Side-chain swaps in a minibinder for a CENP-V/GFA domain-containing protein

The target was a bacterial CENP-V/GFA domain-containing protein, or possibly one domain of it.

Target sequence: MKTFRGSCHCGKVVFEVIGTINEVVICNCSVCTKKGIIHSRVDDDHFRVIAGEEHLSVYRFGSEEATHCFCKICGIHVFGRPRMDPKRNTVNIRCLDDFERILSESDHVHFDGKHHPRDG

Starting binder sequence: QNPSFARWMDEDSDEYFQYRLNRMEELREEIKATKSGKERKRLEESFEANALIVRMKLEKRAAQ

Predicted complex (target, then binder):
Amino acid sequence: MKTFRGSCHCGKVVFEVIGTINEVVICNCSVCTKKGIIHSRVDDDHFRVIAGEEHLSVYRFGSEEATHCFCKICGIHVFGRPRMDPKRNTVNIRCLDDFERILSESDHVHFDGKHHPRDG
Amino acid sequence: QNPSFARWMDEDSDEYFQYRLNRMEELREEIKATKSGKERKRLEESFEANALIVRMKLEKRAAQ
């Protein structure tokens, strides 16, 4: 079991993922596409914000149960919570220190978020 | 009641530490109750993740 550290661009929000990252998810919905997010699905037990939670802000879209948490100082998306699984975080792996290694070593799964009910 | 996000607790707070300890106890009870090997492995990984967080905090305190 390993730890992976990440941050927003300005460094004020710092987080950790604990466990393994074998699969990354690319969602084609409009928010994920415009932000360029690559997700890792991480249970709440395996995720923590370790600094700068006061700098996080929330954007809600569609039914408002899906949340997108970003640093309000530099604007970088850090993680979100899907509406169907409140115990899970969708972590933006582009924020991880080891992003390029993780991207090259992980399976890439494409999720069809474009055809998911988004209007609440 | 949903402790999923830990409420973005300050990781140095007693509340955060107690949250992780409580979560370990909940997982210990779920592990004892489950009959599924796949579910037990998933729960054990969650227990280990919380235990690692607690250990790192204890080591940080001892190094200060």
């Amino acid at each position: 079991m390993k730890t992976f550290r990440g941050s927003c661009h300005c460094g004020k929000v710092v987080f950790e993922v604990i466990g393994t990252i074998n699969e990354v998810v690319i969602c084609n919905c409009s928010v994920c596409t415009k932000k360029g997010i690559i997700h890792s699905r991480v249970d709440d037990d395996h995720f923590r914000v370790i600094a700068g939670e006061e700098h996080l802000s929330v954007y809600r879209f569609g039914s408002e149960e899906a949340t997108h948490c970003f640093c309000k100082i530099c604007g970088i998306h850090v993680f979100g919570r899907p509406r169907m699984d409140p115990k899970r975080n969708t972590v933006n792996i582009r924020c991880l220190d080891d992003f390029e290694r993780i991207l090259s070593e992980s399976d890439h799964v494409h999720f069809d978020g474009k055809h998911h009910p988004r209007d609440g | 009641q949903n402790p999923s996000f830990a409420r973005w607790m300050d990781e140095d707070s007693d509340e955060y530490f107690q949250y992780r300890l409580n979560r370990m106890e909940e997982l210990r009870e779920e592990i004892k109750a489950t009959k599924s090997g796949k579910e037990r492995k998933r729960l054990e990984e969650s227990f280990e993740a919380n235990a690692l967080i607690v250990r790192m905090k204890l080591e940080k305190r001892a190094a200060q």

All structures and outcomes here were predicted by computation, and none was measured in an assay.

The first variant, F5Y/R23G, was a poorer predicted binder than the starting design, which served as the reference. Binder Arg23, in the first helix, had formed a salt bridge with target Asp45, whereas the binder's loop residue Phe5 had no lasting contact. The variant could not be placed reliably on the target. Glycine offers no charge and tends to loosen helices, making R23G the likelier cause, though it was not tested alone.

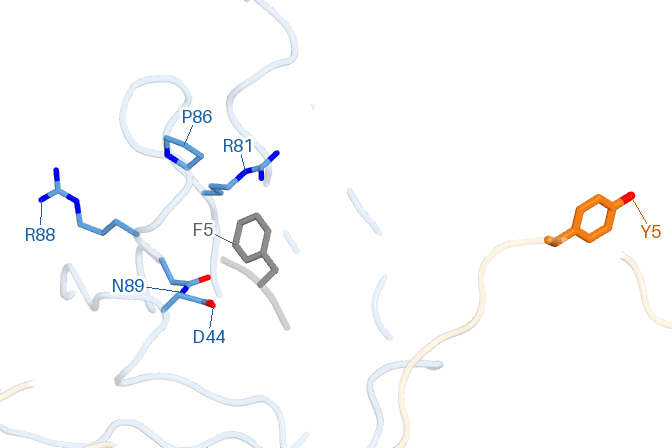
F5Y overlaid on the reference pose near target Asp44, Arg81 and Pro86, with the old side chain gray, the new one orange and target residues blue. Here and below, any dashes link polar atoms that lie close in one sampled model; the text counts only contacts that most of the models share.

R20M/E45D underperformed in silico. From the binder's first helix, Arg20 had hydrogen-bonded to the backbone of target Asp45 and Phe47, while Glu45 in the second helix only grazed target Met1 and His46. Methionine's side chain cannot donate such bonds, a plausible cost, but the paired swaps left no dependable complex to inspect.

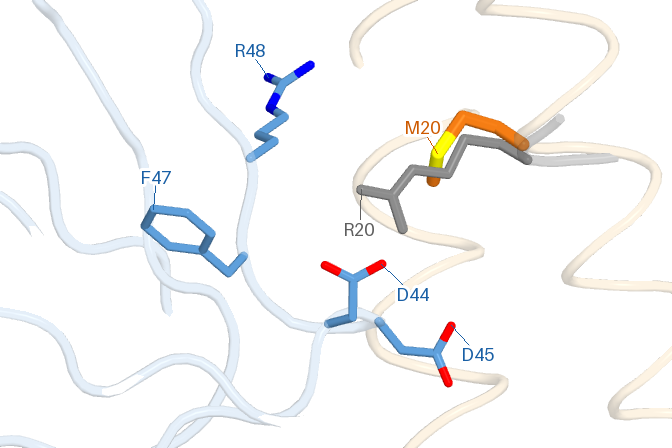
R20M overlaid on the reference pose, with target Asp44, Asp45, Phe47 and Arg48.

The single swap I53L was predicted to bind more weakly. Binder Ile53, in the second helix, had rested against the target's strand residues Ile18 and Arg48, and with leucine the binding geometry became uncertain. Since the two side chains share size and hydrophobicity, the site of branching probably mattered.

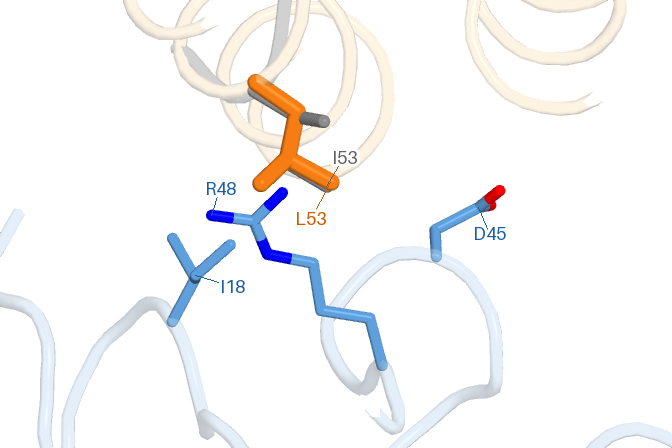
I53L overlaid on the reference pose, with target Ile18, Asp45 and Arg48.

E48D/N50R was computed to be unfavorable. In the binder's second helix, Glu48 had lain against target Met1 and Asn50 had hydrogen-bonded to target Asp45. Aspartate may have been too short for the first contact, or arginine too long for the second despite its complementary charge. No trustworthy pose emerged to distinguish these possibilities.

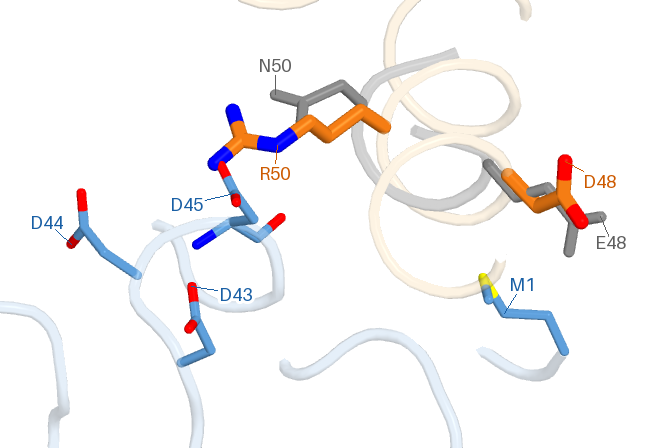
E48D/N50R overlaid on the reference pose, with target Met1, Asp43, Asp44 and Asp45.

With P3V/F5Y/E48F, the design was predicted to bind worse, and its placement was unresolved. Neither Pro3 nor Phe5 in the binder's loop had held a stable contact, so only the swap at Glu48 altered an established one, with target Met1. Aromatic rings often pair well with methionine, but any such benefit was not evident in this combination.

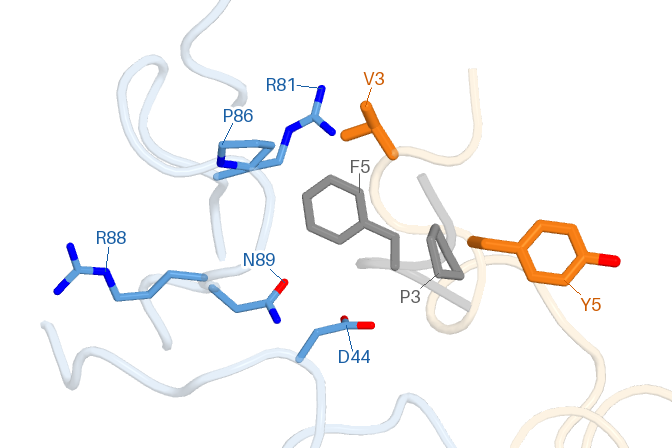
P3V/F5Y overlaid on the reference pose, with target Asp44, Arg81, Pro86 and Asn89.

E11L/R42A/A49R underperformed the reference in silico and gave no reliable complex. Binder Glu11, in the loop, had formed a salt bridge with target Arg48 and touched Ile50. In the second helix, Ala49 had sat against target His46, and Arg42 had only brushed target Asp43. Losing the ion pair or forcing arginine into an alanine-sized space could each have contributed.

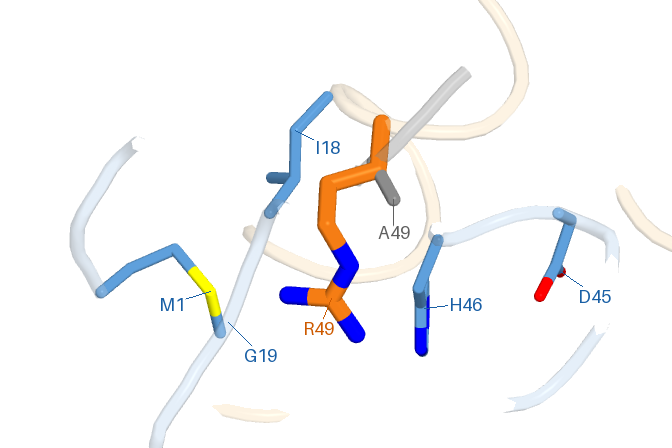
A49R with target Met1, Ile18, Asp45 and His46.

E11D/R23M/A49T was also a poorer predicted binder, with no well-defined pose. The swaps shortened the acid that had reached target Arg48, removed the charge facing target Asp45, and put a branched side chain where alanine had met target His46. Each was a possible liability, and their effects could not be separated.

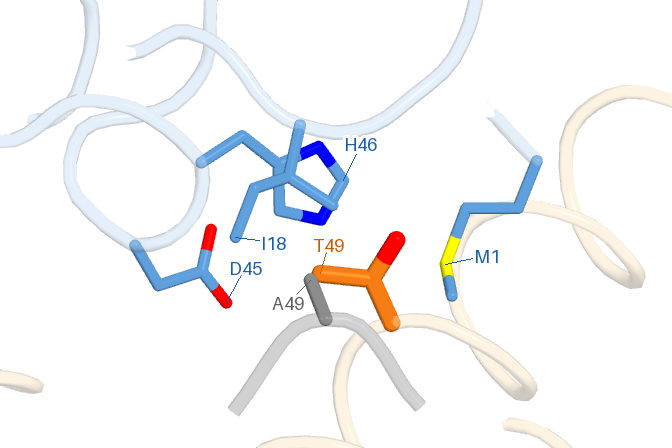
A49T with target Met1, Ile18, Asp45 and His46.

For N2Y/R23N, the prediction was weaker binding. Asn2 in the binder's loop had no regular partner, so suspicion fell on the loss of Arg23, whose salt bridge to target Asp45 a short, neutral asparagine cannot reproduce. The variant's orientation was too uncertain to confirm this, and the starting design remained the reference.

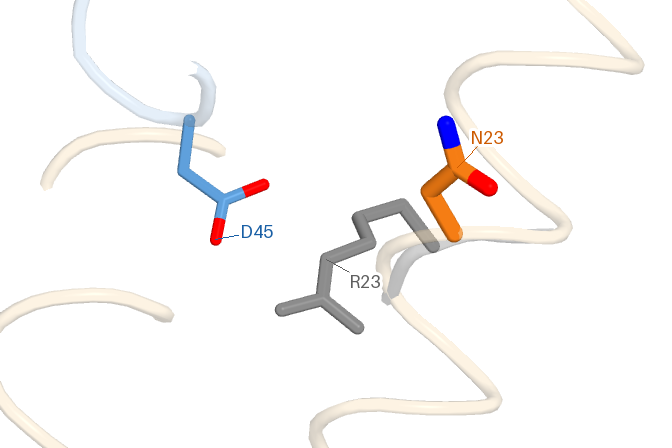
R23N overlaid on the reference pose, with target Asp45.

W8L outperformed the starting design in silico and became the reference. Trp8 in the binder's loop had leaned on target Glu53 and Phe79, whereas leucine only skimmed these residues, Leu56 and Arg81. Elsewhere, binder Met56 gained a contact with target Arg48. The lighter local contacts did not explain the improvement, although removing the bulky ring may have let the binder settle differently.

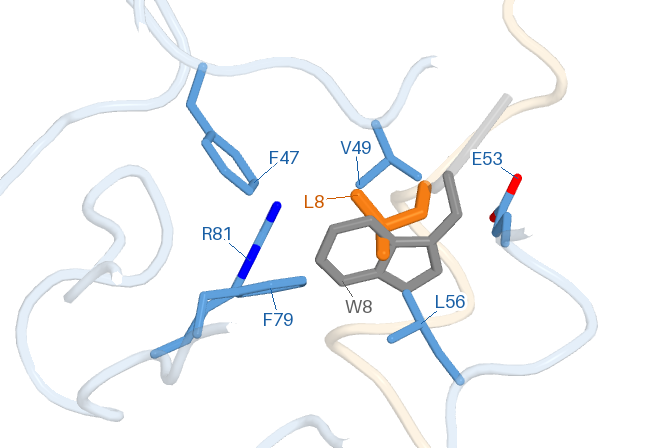
W8L with target Glu53, Leu56, Phe79 and Arg81.

On this background, N2E/R7V was predicted to bind far worse. Binder Asn2 had made only glancing contact with target Val58 and Arg60, and Arg7, in the same loop, had no persistent partner. The variant could not be positioned with confidence, and these sparse contacts did not account for so large a loss.

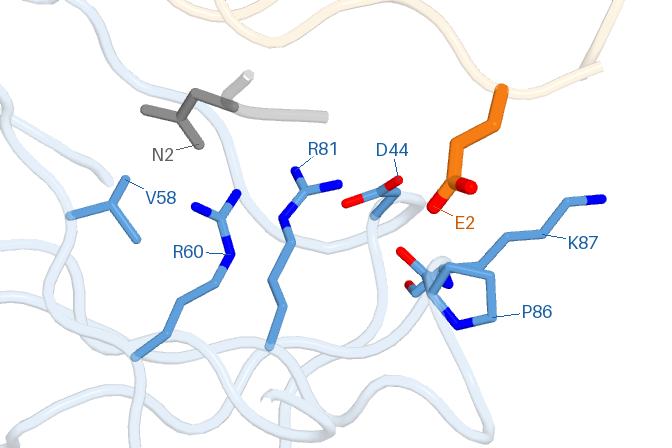
N2E overlaid on the reference pose, with target Val58, Arg60 and Arg81.

R7T alone was computed to be strongly unfavorable. It too left the complex ill-defined, showing that binder Arg7 mattered to the prediction despite lacking a steady contact in the reference. Its charge, its reach or its influence on the loop's shape might have been responsible.

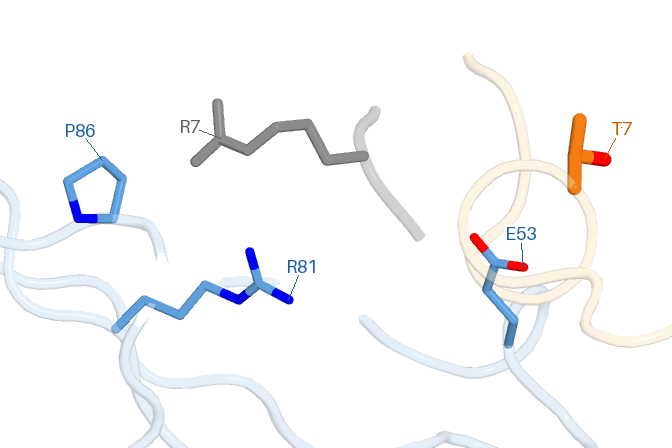
R7T overlaid on the reference pose, with target Glu53, Arg81 and Pro86.

F5D/L52I/K57I was predicted to bind much more tightly, and all three swaps entered the reference. Binder Phe5 had by then been lying against target Leu56, Val58 and Cys69, and Asp5 instead formed a salt bridge with target Arg81. In the second helix, Leu52 had scarcely reached target Thr3 and Ile18, whereas Ile52 nestled against Met1 and Ile18. Binder position 57 had no consistent contact before or after.

Unchanged binder residues gained partners too: Arg7 met target Phe47 and hydrogen-bonded to Asn89, and Glu45 settled against target Met1. A repositioned loop and closer helix packing may both have helped, but no single swap could be credited.

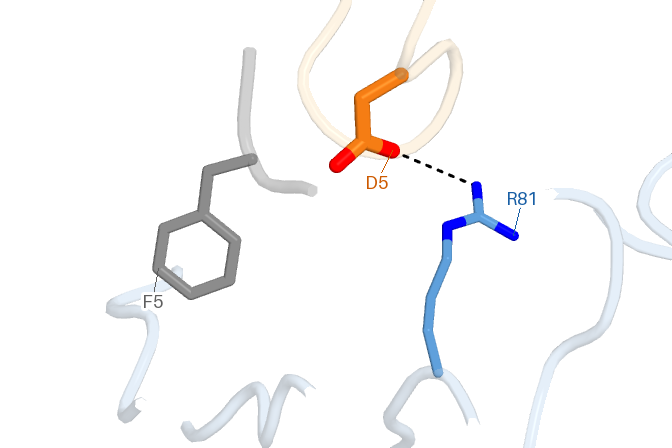
F5D with target Arg81, the previous binder overlaid on the variant's pose.

L8K/E11P was a better predicted binder and became the reference in turn. In the binder's loop, Leu8 had contacted target Leu56, while Lys8 only brushed Glu53 and Val58. Pro11 gave up the salt bridge from Glu11 to target Arg48 and lay against Ile50. Proline may have stiffened the loop while supplying a nonpolar contact, and lysine may have suited the nearby acid, though neither swap was isolated.

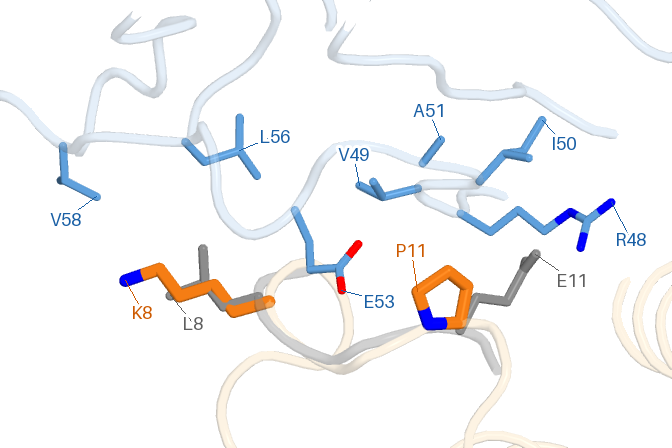
L8K/E11P with target Arg48, Ile50, Glu53, Leu56 and Val58.

N50Q/I53F underperformed by a wide margin in silico. Binder Gln50 still reached target Asp45, now lying against it and bonding to its backbone. Phe53 kept the contacts of Ile53 with target Ile18 and Arg48 and added His46 and Phe47, but binder Ile52 lost target Met1. The larger side chains may have shifted the second helix, so that touching more residues yielded a poorer fit.

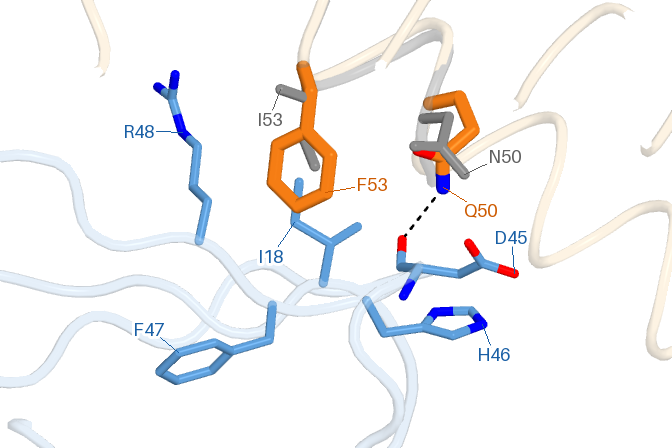
N50Q/I53F with target Ile18, Asp45, His46, Phe47 and Arg48.

R42K/E45K/I53P was a far poorer predicted binder, with no credible placement. Binder Arg42 had been marginally in touch with target Asp43, while Glu45 had contacted target Met1 and Ile53 had covered target Ile18 and Arg48. Proline lacks the backbone amide hydrogen that a helix relies on, so it probably disturbed the second helix, though the charge reversal at position 45 could also have contributed.

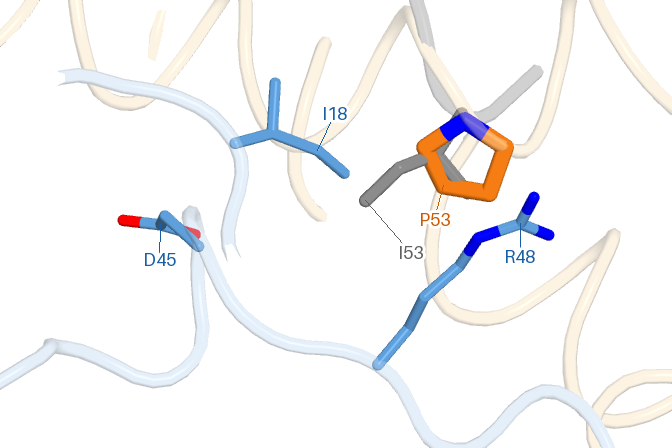
I53P overlaid on the reference pose, with target Ile18, Asp45 and Arg48.

L27R/E45V/I52M was predicted to bind more weakly. In the binder's first helix, Arg27 formed a salt bridge with target Asp45, which leucine had hardly reached, and binder Asn50 also packed against that aspartate. However, Val45 only grazed target Met1 and His46, and Met52 kept target Met1 but exchanged Ile18 for Thr3. Binder Glu48 and Ala49 lost their contacts with target Met1 and Ile18, respectively. The eroded nonpolar packing apparently outweighed the added ion pair.

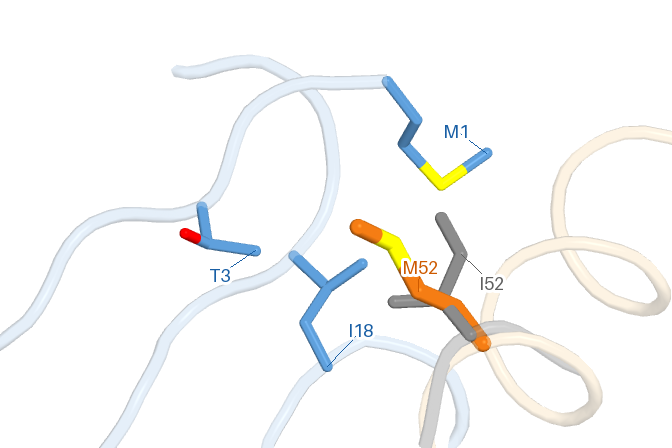
I52M with target Met1, Thr3 and Ile18.

N50H was computed to be highly unfavorable. Binder Asn50 had hydrogen-bonded to target Asp45, and with histidine there was no convincing pose. The ring can form hydrogen bonds but is bulkier and presents them differently. Together with the variants carrying arginine or glutamine here, this suggested a need for asparagine's compact geometry.

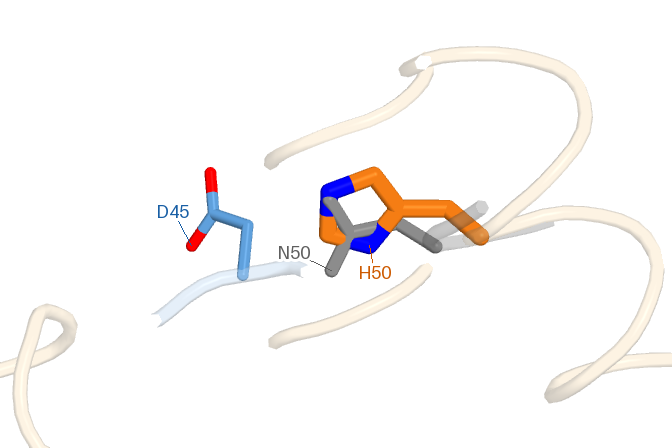
N50H with target Asp45.

R20H/M56R was predicted to bind far worse, and its arrangement on the target was uncertain. Binder Arg20 had bonded to the backbone of target Asp44 and Phe47, and Met56 in the second helix had lain along target Arg48. Histidine may have been too short to reach that backbone, and an arginine beside Arg48 may have been repelled.

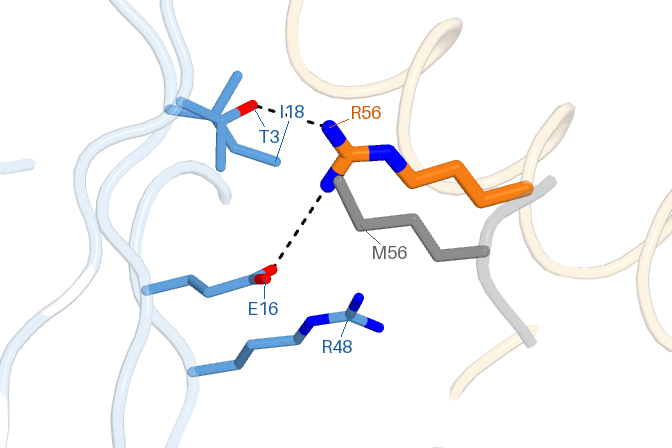
M56R with target Thr3, Glu16, Ile18 and Arg48.

The best design overall carried F5D/W8K/E11P/L52I/K57I and was a far better predicted binder than the start.

Its sequence: QNPSDARKMDPDSDEYFQYRLNRMEELREEIKATKSGKERKRLEESFEANAIIVRMILEKRAAQ

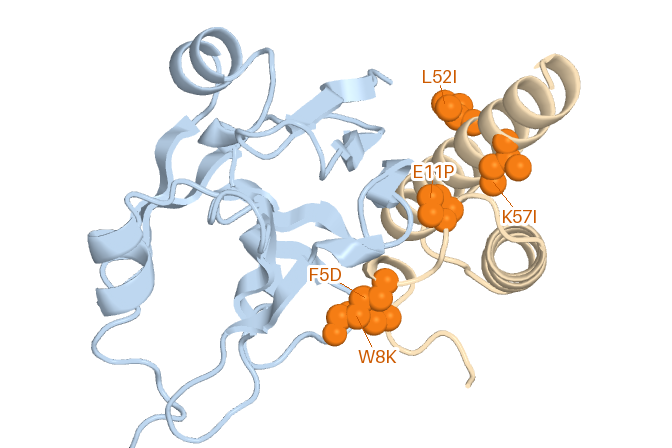
The whole final complex, with the target pale blue, the binder pale orange and side chains that differ from the start as orange spheres.

The predictions favored a binder that met the target's acidic loop with well-placed hydrogen-bond donors: Arg20 for the backbone of target Asp44 and Phe47, and Arg23 and Asn50 for target Asp45, with Ser46 bonding to target His46. Beside these, they favored close packing of the second helix over target Met1, Ile18 and Arg48, supplied by a small Ala49, branched Ile52 and Ile53, and neutral Met56, with Glu45 and Glu48 flanking target Met1. In the binder's loop, the preferred combination was an acid at position 5 for target Arg81, arginine at 7 for target Phe47, Phe79, Gly80 and Asn89, and proline at 11 against target Ile50.

The clearest things to avoid, judged from single swaps, were threonine at binder position 7, tryptophan at 8, histidine at 50 and even leucine at 53. Combined swaps argued less directly against replacing Arg20 or Arg23, enlarging Ala49, putting proline in the second helix, or adding contacts at the expense of packing on target Met1 and Ile18.